# Substitutions in a nanobody directed at a Nautiliaceae gamma-glutamylcyclotransferase family protein

The surface covered by the binder consisted mostly of loops, with smaller contributions from helices and strands, and combined a cluster of aromatic side chains with several lysines and a glutamate. It belonged to a gamma-glutamylcyclotransferase family protein from Nautiliaceae, of which the sequence used may represent one domain.

Target sequence: MTVFVYGSLKQNKKLHDFLKNAEFLGKAVTCKKYPLILSPSGWYPYLLNIPNTGFNIKGEVYKINYNLLKKLDRLEEVPFYYKRKRICVKINSKSISAWVYFYAGNKKFLVKDLIEEF

Starting nanobody (VHH): QVQLVESGGGLVQPGGSLRLSCAASGFTFSNYEMYWVRQAPGKGPEWLSHMTPKGGYTKYTDSVKGRFTISRDNAKNTLYLQMNSLKPDDTAVYYCVADGPGDDFDYYWGQGTQVTVSS

No binder was made or assayed, and all structures and binding effects are predictions. Residues are numbered sequentially along each chain, not by an antibody scheme. Each variant was built on, and compared with, the best design up to that point, called the working design.

## Y35L/P53D

Binder Y35, in CDR1, lay against target S41 and hydrogen-bonded to target Y44, while P53, in CDR2, rested on target Y81. Under Y35L/P53D, interaction with the target was predicted to be strongly disfavoured. No reliable binding geometry emerged. Leucine lacks the tyrosine hydroxyl and aspartate puts charge beside an aromatic ring, so either could have been responsible.

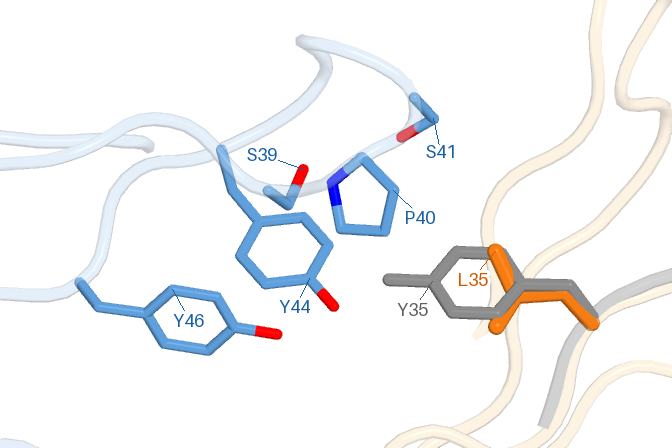
Y35L laid onto the earlier design's pose near target S41 and Y44, with the old side chain gray, the new one orange and target residues blue. The close-ups each come from a single predicted structure, whose polar contacts are dashed; a bond that most other predictions lack is treated as absent in the text.

## Y35L/P53G

Y35L was next paired with glycine in place of the proline that touched target Y81. Set against the working design, this variant was a far weaker predicted binder. It too could not be placed with confidence. The shared loss of Y35 was a plausible cause, although both variants also gave up the rigid proline.

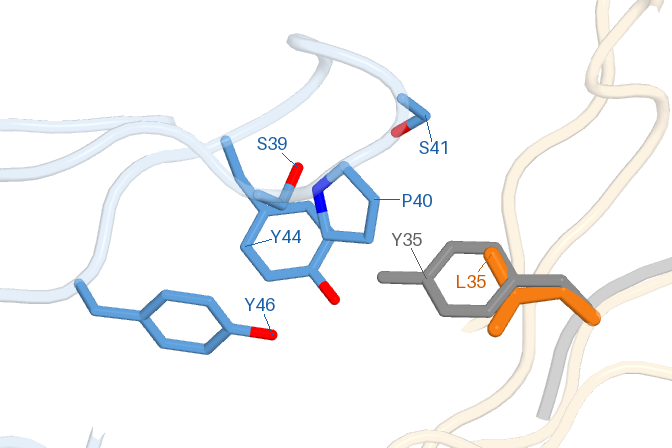
Y35L laid onto the earlier design's pose among target S39, P40, S41, Y44 and Y46.

## E33W

Binder E33, in CDR1, hydrogen-bonded to target Y44, Y46 and Y81 and lay against the latter two. The main point about E33W was that it greatly weakened the modelled interaction. The orientation of the binder became uncertain. A bulky indole probably could not replace a carboxylate accepting hydrogen bonds from converging tyrosine hydroxyls.

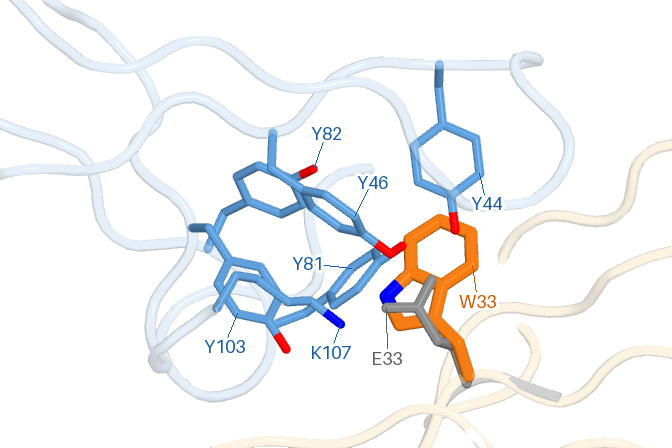
E33W laid onto the earlier design's pose near target Y44, Y46 and Y81.

## G100K

Binder G100, in CDR3, hydrogen-bonded through its backbone to target Y103. With G100K, binding was expected to be strongly disfavoured. No dependable complex was obtained, but the close backbone approach may have left little room for a side chain.

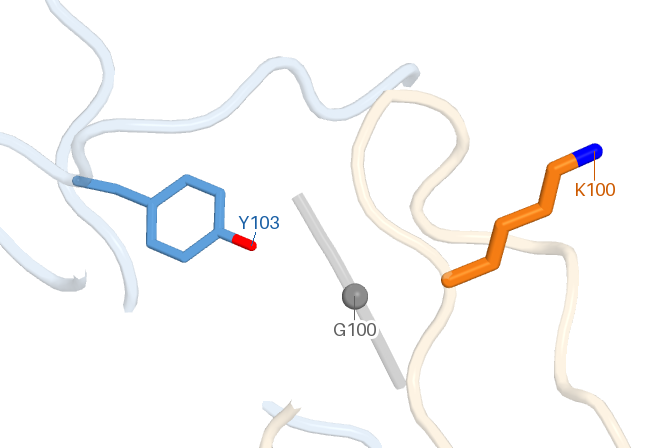
G100K beside target Y103.

## E33M

Methionine replaced the binder glutamate that linked target Y44, Y46 and Y81. The E33M variant was predicted to bind far more weakly than the working design. Its placement was unresolved. Because methionine is flexible and near glutamate in size, the result pointed to a need for polar chemistry here.

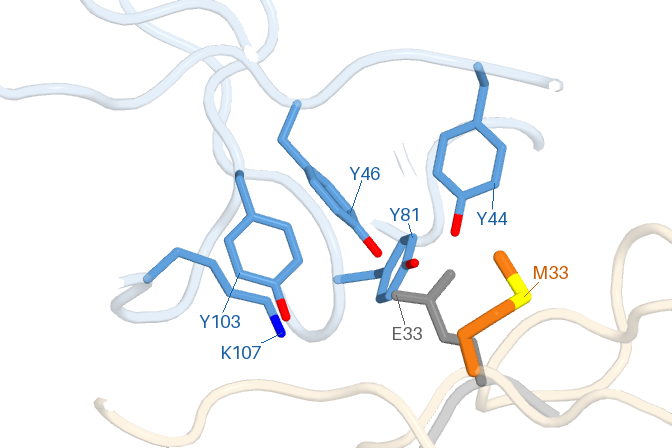
E33M near target Y44, Y46 and Y81.

## E33M/D103N

The same substitution at the tyrosine cluster was combined with neutralization of binder D103, a CDR3 residue resting on target N106. Together they weakened the predicted interaction. The penalty was smaller than for E33M alone, but without a trustworthy pose any compensation by asparagine remained unexplained.

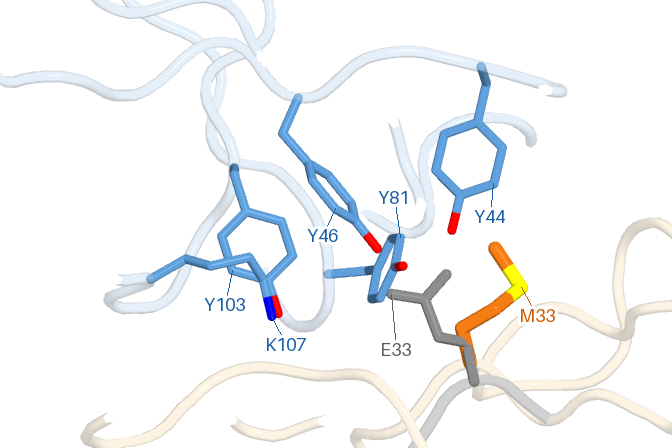
E33M with target Y44, Y46, Y81, Y103 and K107.

## K59R/G102N

Binder K59, in CDR2, lay on target W43 near the like charge of target K14, and G102, in CDR3, grazed target N106. Under K59R/G102N, interaction was predicted to be favoured, and this became the working design. R59 contacted both W43 and Y44 of the target without the close approach to K14, although binder T61 left W43. N102 remained marginal. The flat guanidinium group may have suited the aromatic surface, but neither substitution was tried alone.

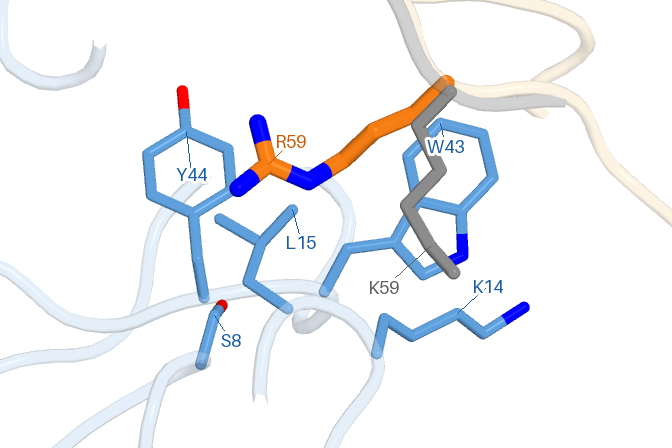
K59R among target S8, K14, L15, W43 and Y44.

## G55D/G56Y

In CDR2, binder G55 brushed target E77 and the G56 backbone hydrogen-bonded to it. Relative to the working design, G55D/G56Y was a much weaker binder in the model. Y56 kept that bond and lay against target R74, L75 and E77, but binder Y57 lost target L75 and binder W47 lost target W43. Added bulk may have displaced the loop, and D55 brought negative charge near E77.

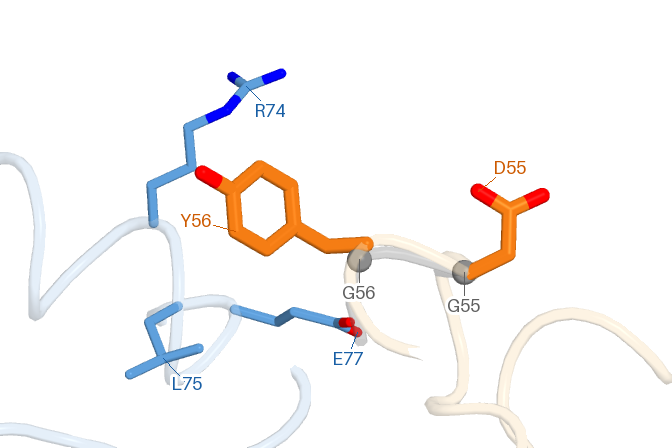
G55D and G56Y near target R74, L75 and E77.

## E33I/Y107I

Isoleucine replaced both binder E33, at the tyrosine cluster, and binder Y107, a CDR3 residue lying on target P40. The net effect was a weaker predicted interaction. I107 still touched P40, whereas I33 only rested on target Y44, and binder H50 lost its hydrogen bond to that tyrosine. Disruption of the polar network was the likelier cause.

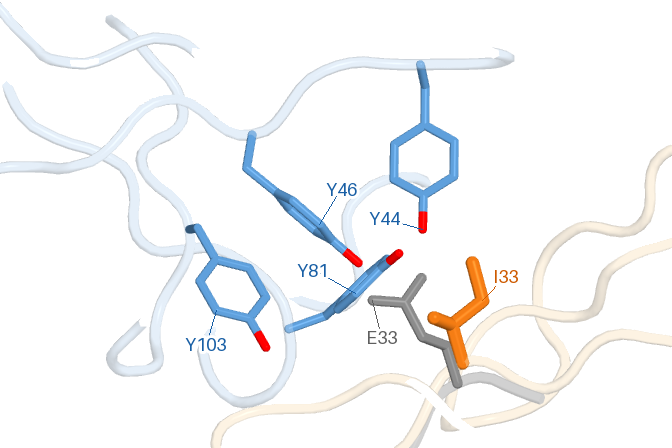
E33I near target Y44, Y46 and Y81.

## G100M/D104E

The backbone of binder G100 now bonded to target Y103 and K107, while D104, also in CDR3, only skimmed target K108. Under G100M/D104E, modelled binding was strongly disfavoured. E104 stayed peripheral, but M100 made no persistent contact and binder P101 lost its backbone bond to target N106. As with lysine, a side chain at position 100 seemed to disturb the loop.

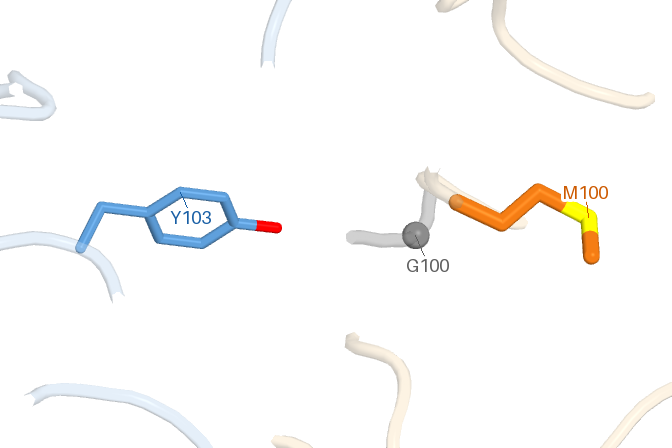
G100M beside target Y103.

## Y107Q

Binder Y107, which lay on target P40, was changed alone to glutamine. This variant was a stronger predicted binder and became the working design, retaining K59R/G102N. Q107 still rested on P40, so an aromatic ring was apparently unnecessary, but the contacts did not explain the gain.

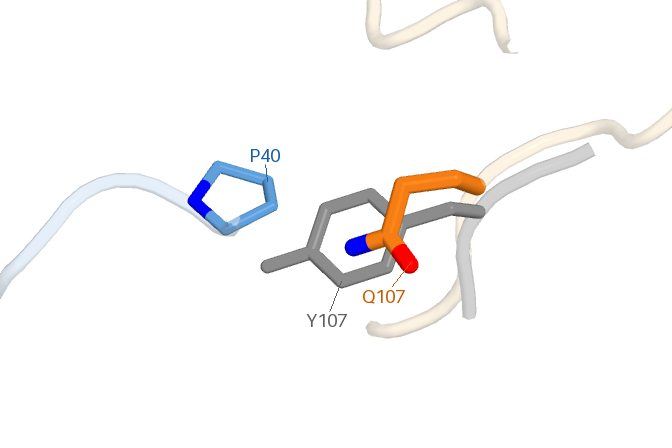
Y107Q beside target P40.

## E33I/G56N

These substitutions altered binder E33, bonded to the target tyrosines, and G56, bonded to target E77. Their combined effect was to weaken the computed interaction greatly. N56 kept its backbone bond and added a hydrogen bond to the backbone of target R74. I33 touched target Y44 and Y81 without hydrogen bonding, and binder H50 again lost its bond to Y44. The peripheral gain apparently could not repay the central loss, though N56 may have carried its own cost.

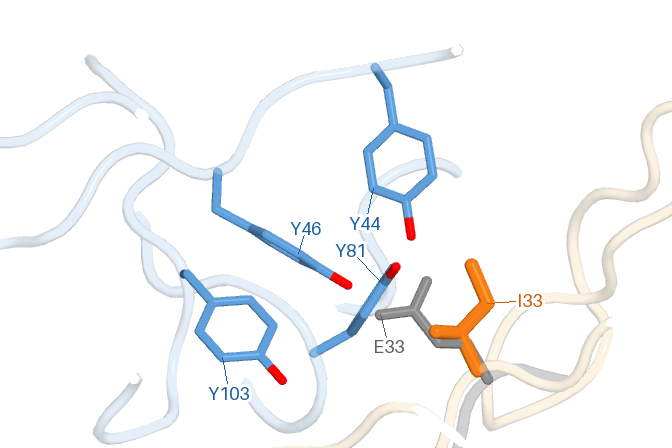
E33I with target Y44, Y46, Y81 and Y103.

## H50M

Binder H50, in CDR2, lay against target W43 and Y44 and hydrogen-bonded to the latter. With H50M, interaction was expected to be disfavoured. Methionine touched both rings but lost the hydrogen bond, while binder W47 left W43 and binder R59 left Y44. The imidazole probably supplied both a polar partner and a shape that organized its neighbours.

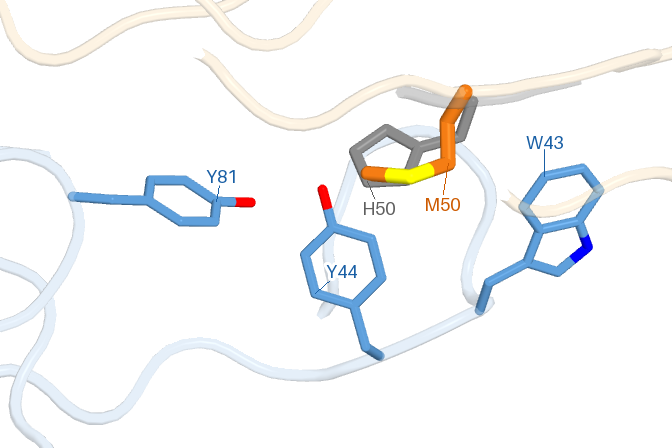
H50M near target W43, Y44 and Y81.

## T52L/G100D

Binder T52, in CDR2, hydrogen-bonded to target E77 and touched target Y81; the G100 backbone held target Y103 and K107. Against the working design, T52L/G100D was a far weaker predicted binder. L52 touched both of its partners without hydrogen bonding, and D100 kept only the backbone bond to K107. New bonds from binder N102 to target N106 evidently did not compensate, and either substitution could have caused the decline.

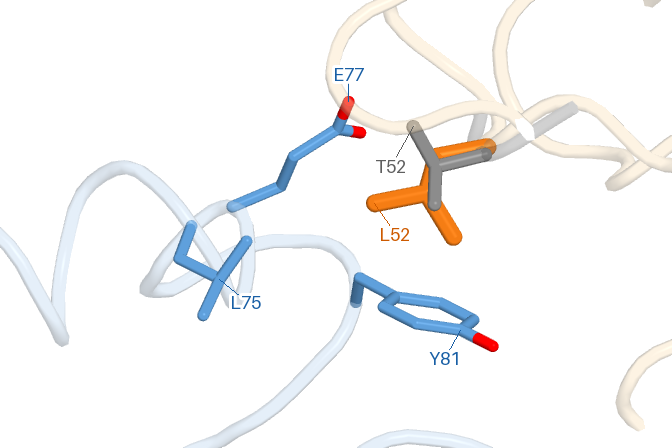
T52L near target L75, E77 and Y81.

## R59Y

By this stage, binder R59 hydrogen-bonded to target S8 as well as lying on target W43 and Y44. The notable feature of R59Y was a large weakening of the modelled interaction. Tyrosine touched target K14 and W43 but missed S8 and Y44, suggesting that arginine's reach and hydrogen-bond donors mattered more than aromatic character.

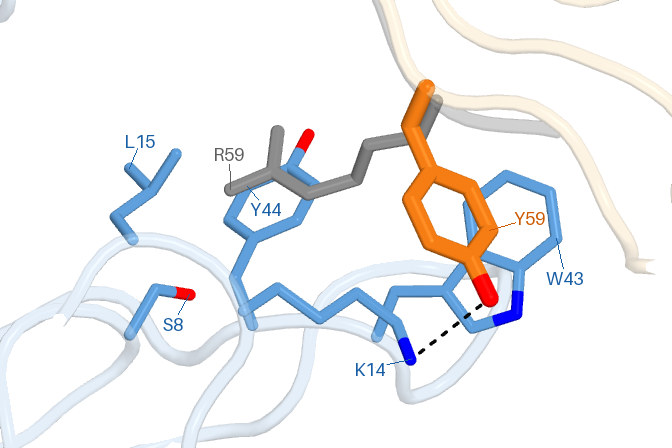
R59Y among target S8, K14, L15, W43 and Y44.

## P53H/R59D

This variant replaced binder P53, on target Y81, and reversed the charge of R59, which spanned target S8, W43 and Y44. Binding was predicted to be strongly disfavoured. H53 still touched Y81, and D59 formed a salt bridge with target K14 but, like tyrosine, missed S8 and Y44. Charge pairing seemingly did not replace those contacts, although losing the proline may also have contributed.

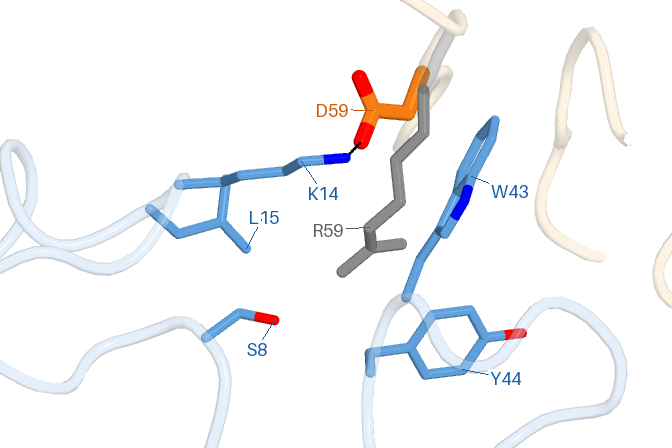
R59D among target S8, K14, L15, W43 and Y44.

## D104T/D106G

In CDR3, binder D104 grazed target K108, and binder D106 had no lasting contact. Compared with the working design, D104T/D106G was a stronger predicted binder, and both substitutions were carried forward. T104 remained marginal and G106 made no stable contact. The benefit may have come from altered loop conformation or charge, but the contacts did not account for it.

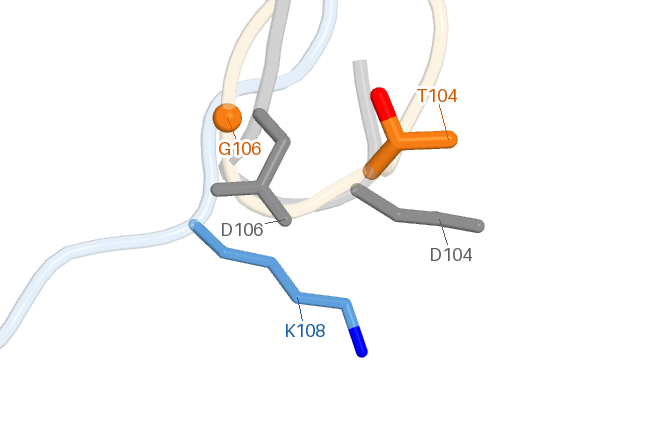
D104T and D106G near target K108.

## P101I

Binder P101, in CDR3, shared a backbone-to-backbone hydrogen bond with target N106. The effect of P101I was to weaken the predicted interaction. That bond survived, but binder D99 left target P40 and binder R59 lost its bond to target S8. Proline may have restrained the loop in a shape that seated the wider interface.

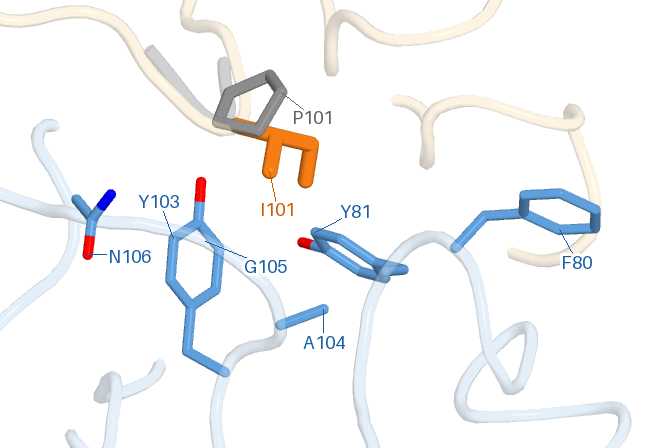
P101I near target Y103, G105 and N106.

## The final design and what the target favoured

The best design carried K59R/G102N/D104T/D106G/Y107Q. It was predicted to bind far better than the starting nanobody, with a confidently modelled interface.

Final sequence: QVQLVESGGGLVQPGGSLRLSCAASGFTFSNYEMYWVRQAPGKGPEWLSHMTPKGGYTRYTDSVKGRFTISRDNAKNTLYLQMNSLKPDDTAVYYCVADGPNDTFGQYWGQGTQVTVSS

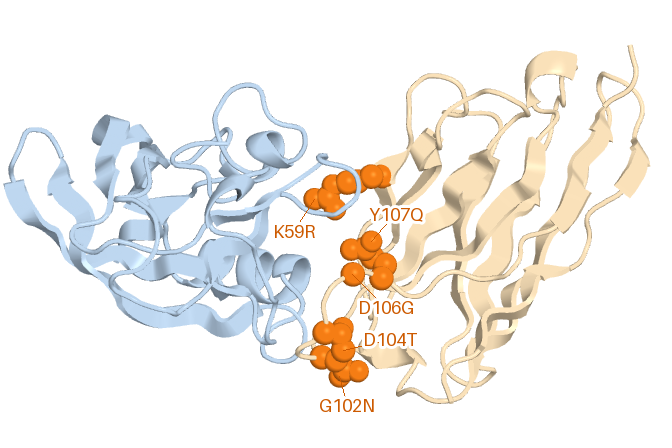
The final complex, with the target pale blue, the binder pale orange and side chains differing from the start as orange spheres.

The predictions favoured polar partners for the target's tyrosines: glutamate at binder position 33 for target Y44, Y46 and Y81, and histidine at 50 for Y44. Binder Y35 and T52, bonded to target Y44 and E77 respectively, appeared worth keeping, as did P53, although each was changed only in combination. Arginine was preferred at 59, spanning target S8, W43 and Y44. Binder W47 on target P40, S41 and W43, Y57 on target L15 and L75, and the salt bridge from D99 to target K107 also carried the interface but were never varied.

In CDR3, the models favoured glycine at 100 and proline at 101, presenting backbone to target Y103, N106 and K107. The loop's remainder was more accommodating, with glutamine at 107 and the threonine and glycine pair at 104 and 106 improving predicted binding. The changes to avoid were hydrophobic replacements in the polar network, side chains at 100, tyrosine or aspartate at 59 and, less certainly, larger residues at 55 and 56. New contacts at the rim did not rescue variants that gave up central ones.